# Side-chain preferences of a minibinder against a DUF1353 protein

The target is a DUF1353 domain-containing protein from Betaproteobacteria. Its site is largely helical and presents hydrophobic side chains bordered by polar and basic ones.

Target sequence: MLSAQPQLSPWPEAEHYKLLTDYQIDTSAGPVTIPRHFHYDGASVPALAWQITYDPFHPDVMAPALVHDWLYYTHHIGTQVISREQADDILDDLFRRNGVGSTKRRIMTMAVKAAGGAVWANDPEDKSVLREIYAALIAEGLSDAQILQRYGLNQAMTH

Starting minibinder, 93 residues: SDELVIRLLRKFFRDMGIDPDDPDETRKYRPIFAAFVAALRIDDDEELRAYLRENASDVLESLGSELTVEEFVERIMSNKESFREFLEEYLSQ

The two are predicted to dock like this:
Amino acid sequence: MLSAQPQLSPWPEAEHYKLLTDYQIDTSAGPVTIPRHFHYDGASVPALAWQITYDPFHPDVMAPALVHDWLYYTHHIGTQVISREQADDILDDLFRRNGVGSTKRRIMTMAVKAAGGAVWANDPEDKSVLREIYAALIAEGLSDAQILQRYGLNQAMTH
Amino acid sequence: SDELVIRLLRKFFRDMGIDPDDPDETRKYRPIFAAFVAALRIDDDEELRAYLRENASDVLESLGSELTVEEFVERIMSNKESFREFLEEYLSQ
């Protein structure tokens, strides 16, 4: 069964798409809620894996890849710190859940396990993006406690 | 070199959790990885296109892909340099 599709809108200044509404999905490590305003482009998956299997907006892979991008930015599920290995395993599980064929799935998973470390490790620009999302949510009326409880964003920004 | 290709193939299988010496586990990936090796080793664009056209049906079948042969060839050719850079970096790890 396919995951529910995220609601994305083009972001004109960058080859990214903006999440219009919160996206929530259950994972093997617990529920993940991705806040609106997050930008998605599939950057946590090496571009060449997309070229031989799918594109980042294909319905079988879009939600799994969005979750993977979010986990690579934040290193958290809610208040729980996760490892890159856990984030990659979640991607693999979500692909499997969506019925992605085993050949494509294993190639995609191989690519992220082999090449994702640089993306995972680069934190300073990512924290700026997370702070902008946080500020937008505050401006829309959410409290610090709501943001922490729903997204874990407060903790992701400090580390 | 052939040693480089062997190292690349073995690294792919290990990173996928597949015993590189198990022919039953590796057989379905052979057309796919042969295409990767061709993209790395064939410098002449027309020669690479010809190889890919000749072998694309096997690759697409192994992937379970809905792409046509020509769509597959164009994806590889349009991204040939990026694809080579990925493979070379991957092998250097």

The binder's first two helices lie against the target helix carrying T103, R106, I107 and M110. Its third helix reaches target T103 and K104, and its fourth runs from target Q51 and L48 to A114 and A115. Each mutant is compared with the template, meaning the best design up to that point. All structures and effects on binding described here are computational predictions, not measurements.

## The fourth helix and the loop before it

Binding is evaluated for S65V/F83I, which is predicted to hurt it. Binder position 65, in the loop, only grazes the target as either serine or valine, and position 83, in the fourth helix, rests on target L48 as either phenylalanine or isoleucine. Elsewhere, some contacts form, but binder N79 loses its hydrogen bond to target Q51, and binder I32 and L63 leave target I107 and K104. These losses may explain the decline, though neither substitution can be singled out.

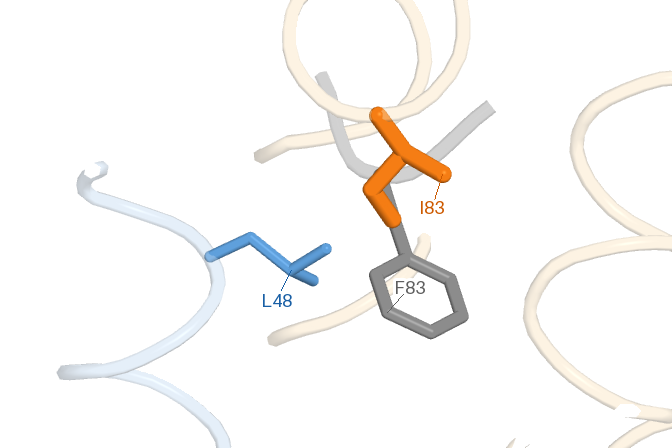
F83I beside target L48, with the old side chain in gray, the new one in orange and the target in blue. Here and below, any dashes link polar atoms that lie close in one sampled model; the text counts only contacts that most of the models share.

When F83Q is introduced into the template, predicted binding improves. Glutamine keeps the contact that phenylalanine made with target L48, and also lies against target Q51 and hydrogen-bonds to it. A short hydrocarbon stem ending in an amide plausibly suits this boundary between nonpolar and polar surface. Binder F33 also gains contact with target I107 and M110. This mutant becomes the template.

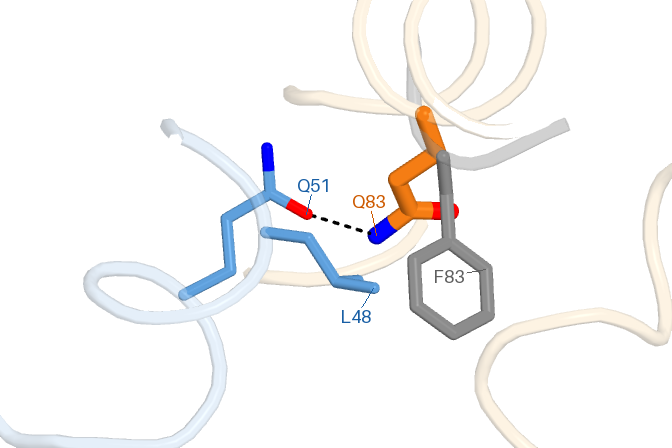
F83Q with target L48 and Q51.

## Along the target's M110 helix

With M16W/F86M in the binder, computed affinity rises sharply. In the first helix, M16 lay on target R106 and M110, with a backbone hydrogen bond to R106; tryptophan instead covers target D92, R106 and T109. Its broad ring is well suited to lying against an arginine. In the fourth helix, F86 touched target P46, L48 and A115, whereas the flexible methionine settles on M110, A111, A114 and A115, where small alanines leave room for close approach.

The whole binder shifts. Its F12 gains target R106 and I107, and its G64 forms a backbone hydrogen bond to target K104, while its Q83 loses the bond to target Q51. The gain belongs to the pair, and both substitutions join F83Q in the template.

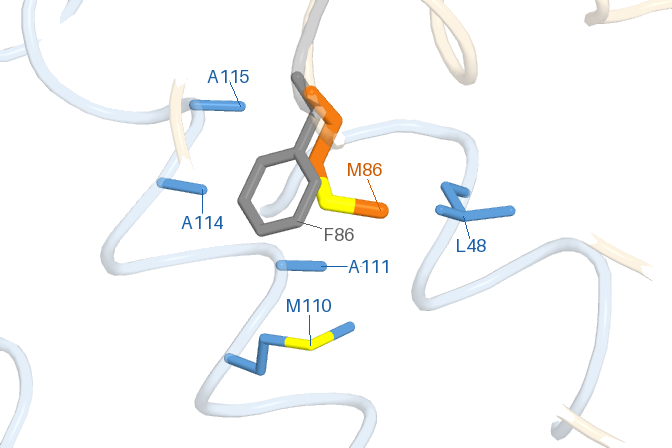
F86M with target L48, M110, A111, A114 and A115, the old binder superimposed on the new pose.

Q83H/Y90T likely makes a much looser binder than the template. Binder Q83 had rested on target L48, and Y90, near the end of the fourth helix, on target M110 and A114. The mutant cannot be placed reliably, so its new contacts are unknown. Threonine probably lacks the reach of tyrosine, but the histidine may also contribute.

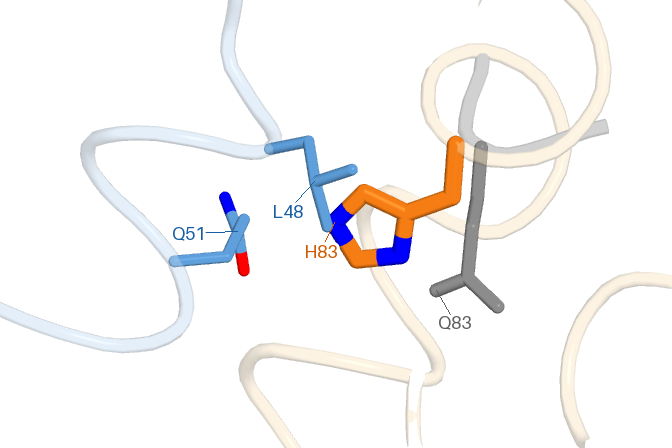
Q83H overlaid on the template's pose, with target L48 and Q51.

Here E89R/Y90Q greatly lowers predicted binding. In the template, both binder residues touch target A114, and Y90 also covers M110; the mutant has no dependable binding mode. Replacing an aromatic ring with an amide may leave this nonpolar patch poorly covered. The charge reversal at position 89, near a target helix rich in lysine and arginine, is another possible cause.

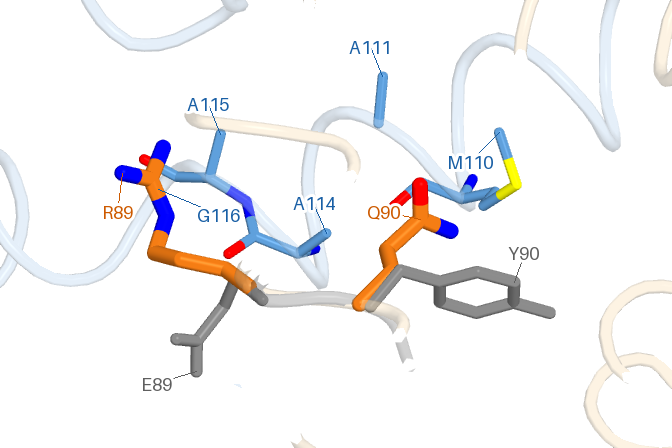
E89R/Y90Q overlaid on the template's pose, near target M110, A111, A114 and A115.

In the modelling, F12L hurts binding severely. Binder F12, in the first helix, spans target R106, I107 and M110, and with leucine no credible complex emerges. Because this substitution is made alone, it shows that hydrophobic character is not sufficient here. The flat phenyl ring presumably fills the space in a way that a smaller, branched side chain cannot.

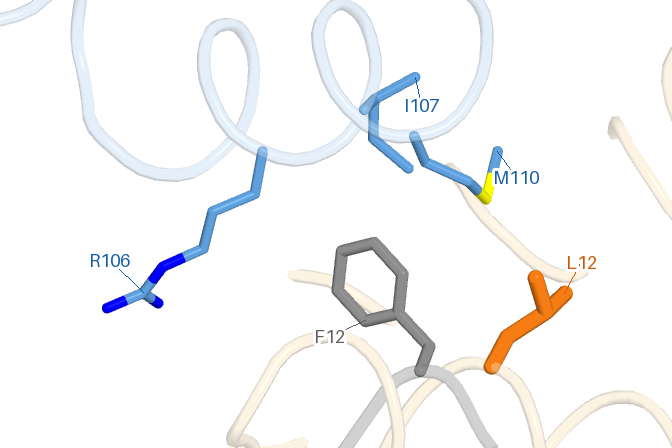
F12L overlaid on the template's pose, with target R106, I107 and M110.

When R75N/M86A enters the template, predicted binding declines steeply. Both substitutions shorten side chains of the fourth helix, where R75 lay on target Q51 and M86 on target M110 and the nearby alanines. The mutant's position on the target is uncertain. Cutting methionine back to a methyl group would be expected to leave a hollow, although its effect is not separated from that of R75N.

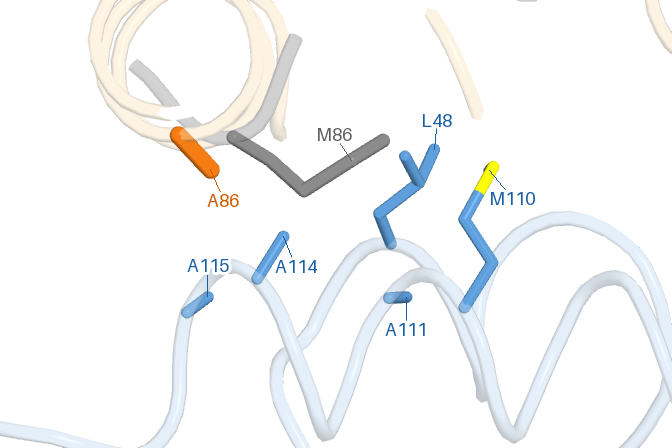
M86A overlaid on the template's pose, with target L48, M110, A111, A114 and A115.

## The loop at target K104 and the first helix

With G64A in the binder, computed affinity falls sharply. The glycine, just after the third helix, makes a backbone hydrogen bond to target K104, which alanine only brushes. The disturbance spreads: binder F12 leaves target R106 and I107, and binder W16 trades target D92 for I107 and M110. Glycine can adopt backbone angles that are costly for other residues, so even a methyl group may reshape this turn and displace the binder.

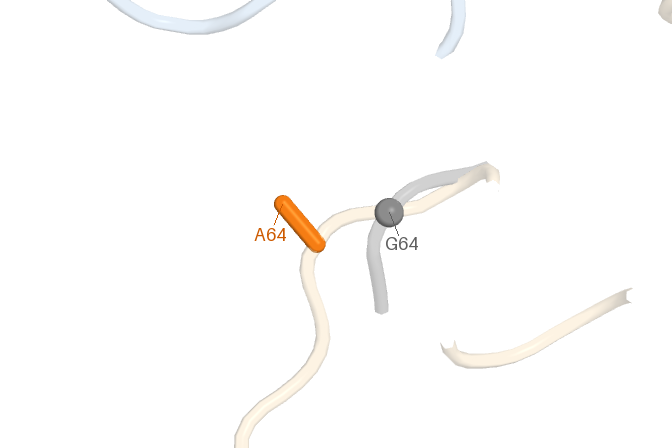
G64A in the binder, with no target residue near enough to be drawn.

F12W likely yields a far looser binder. Tryptophan touches target R106, I107 and M110 just as phenylalanine does, but its neighbours suffer: binder Y29 and F33 lose target I107, and binder W16 loses target D92. The larger ring appears to crowd them away. Taken with F12L, this suggests a space closely matched to phenylalanine.

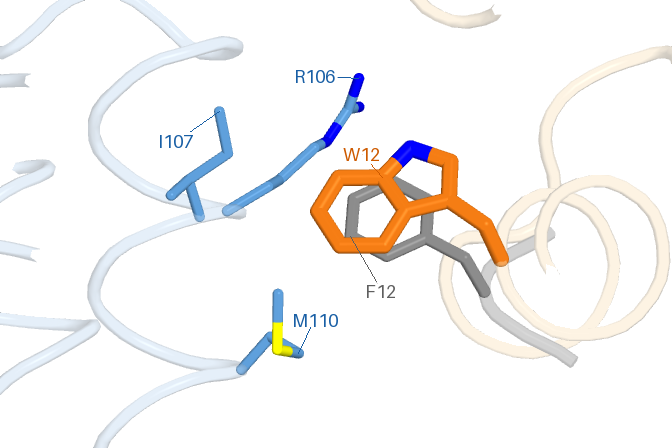
F12W against target R106, I107 and M110.

Here W16M/I76V markedly lowers predicted binding. Restoring methionine at binder position 16 exchanges contact with target D92 and T109 for M110, while keeping R106, and binder F12 again loses target R106 and I107. In the fourth helix, I76 reached target I52, but the shorter valine makes no lasting contact. The result is consistent with tryptophan helping to seat the first helix, though the loss at position 76 could also matter.

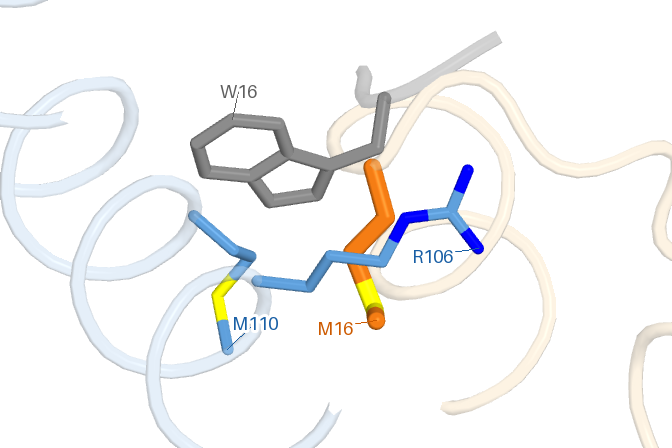
W16M with target R106 and M110, the old binder superimposed on the new pose.

Evaluated alone, F12R is predicted to do great harm to binding. The phenyl ring's contacts with target R106, I107 and M110 give way to a complex that cannot be modelled with confidence. Arginine would put a positive charge on hydrophobic surface beside target R106. Since uncharged replacements also fare badly, the loss of phenylalanine's shape may be reason enough.

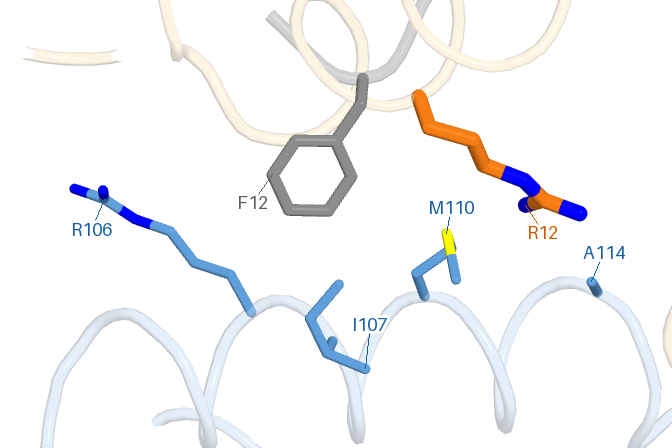
F12R overlaid on the template's pose, with target R106, I107, M110 and A114.

## The flanks of the site, at target A114 and I52

When Y90L is introduced, modelled binding declines strongly. Binder Y90 covers target M110 and A114, and leucine, although nonpolar, leaves the binder without a well-defined position. Threonine and glutamine were each accompanied by another substitution, but this mutant isolates position 90. All of them lack the aromatic ring, whose breadth and reach probably matter here.

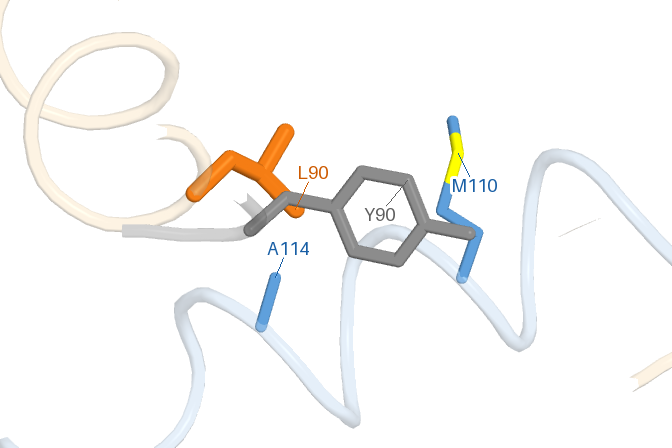
Y90L near target M110 and A114.

With K28G/R75V in the binder, computed affinity roughly holds. Glycine in the second helix gives up the contact of K28 with target T103, while valine lies on target Q51 as R75 did. Binder E66 gains target Y54, but binder F36 leaves target I52, and binder G64 and S65 lose their hydrogen bonds to target K104 and the I52 backbone. Neither long basic side chain seems essential, nor does the G64 bond, so the cost of G64A may lie more in loop shape. The template is unchanged.

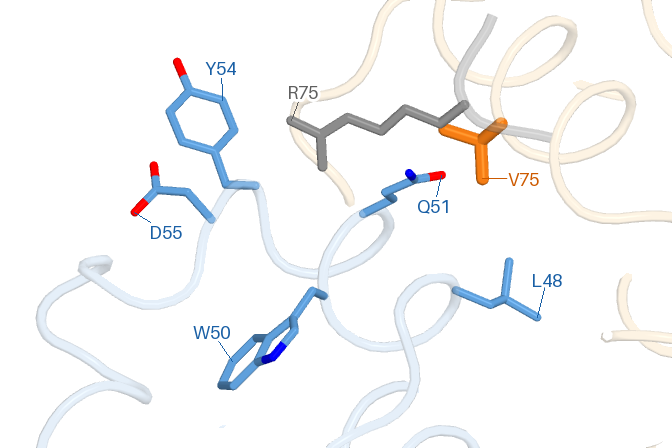
R75V with target L48, W50, Q51, Y54 and D55.

L63Q/N79V likely loosens binding a great deal. Binder L63, in the third helix, sits against target I52 and K104, and binder N79 hydrogen-bonds to target Q51; no trustworthy arrangement is found for the mutant. One substitution brings an amide to a hydrophobic contact and the other removes an amide from a polar one. Either mismatch could be responsible.

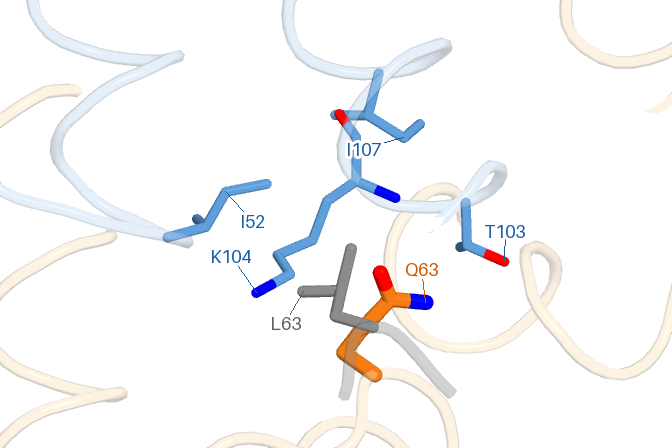
L63Q overlaid on the template's pose, with target I52, T103, K104 and I107.

Here L67F/E89W substantially lowers predicted binding. In the binder's loop, phenylalanine extends the contact of L67 with target I52 to T53 and Y54, while tryptophan touches target A114 as E89 did. However, binder S65 and N79 lose their hydrogen bonds to the target's I52 backbone and Q51, and binder W16 leaves target D92. The added bulk may unseat the binder, though which ring is responsible is unresolved.

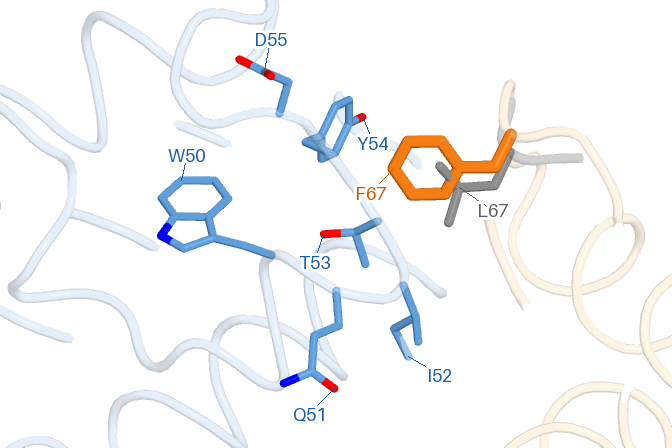
L67F with target W50, Q51, I52, T53, Y54 and D55.

## Requirements of the site

The best design overall is M16W/F83Q/F86M, which has a confidently modelled interface and is predicted to bind far better than the starting minibinder.

Final sequence: SDELVIRLLRKFFRDWGIDPDDPDETRKYRPIFAAFVAALRIDDDEELRAYLRENASDVLESLGSELTVEEFVERIMSNKESQREMLEEYLSQ

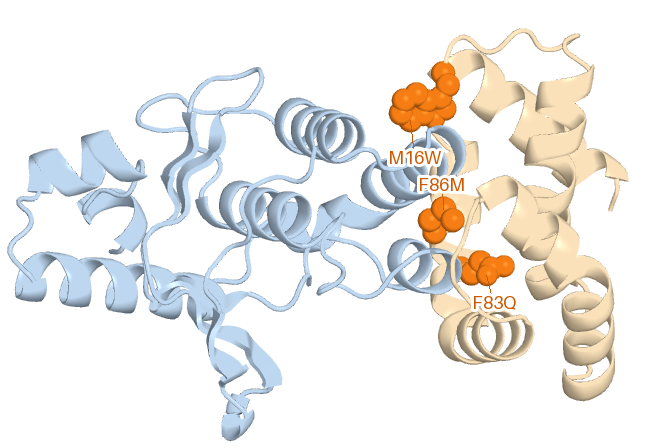
The final complex, with the target in pale blue, the binder in pale orange and the substituted side chains as orange spheres.

The predictions favor close coverage of the target helix from R106 to A115. Single substitutions support phenylalanine at binder position 12, against target R106, I107 and M110, and tyrosine at 90, against target M110 and A114. Tryptophan at 16, over target R106, and methionine at 86, among the target's alanines, are favored as a pair.

On the other side of the site, the predictions favor glycine at binder position 64 and glutamine at 83, beside target L48. Evidence from paired substitutions also argues for keeping binder L63, L67 and I76 around target I52, and an amide at 79 facing target Q51. Binder positions 28 and 75 appear more tolerant.

The changes to avoid are a smaller, larger or charged residue at binder position 12, loss of the ring at 90, and added bulk at 64. More contact at a substituted position is no assurance of better predicted binding when neighbouring residues lose theirs.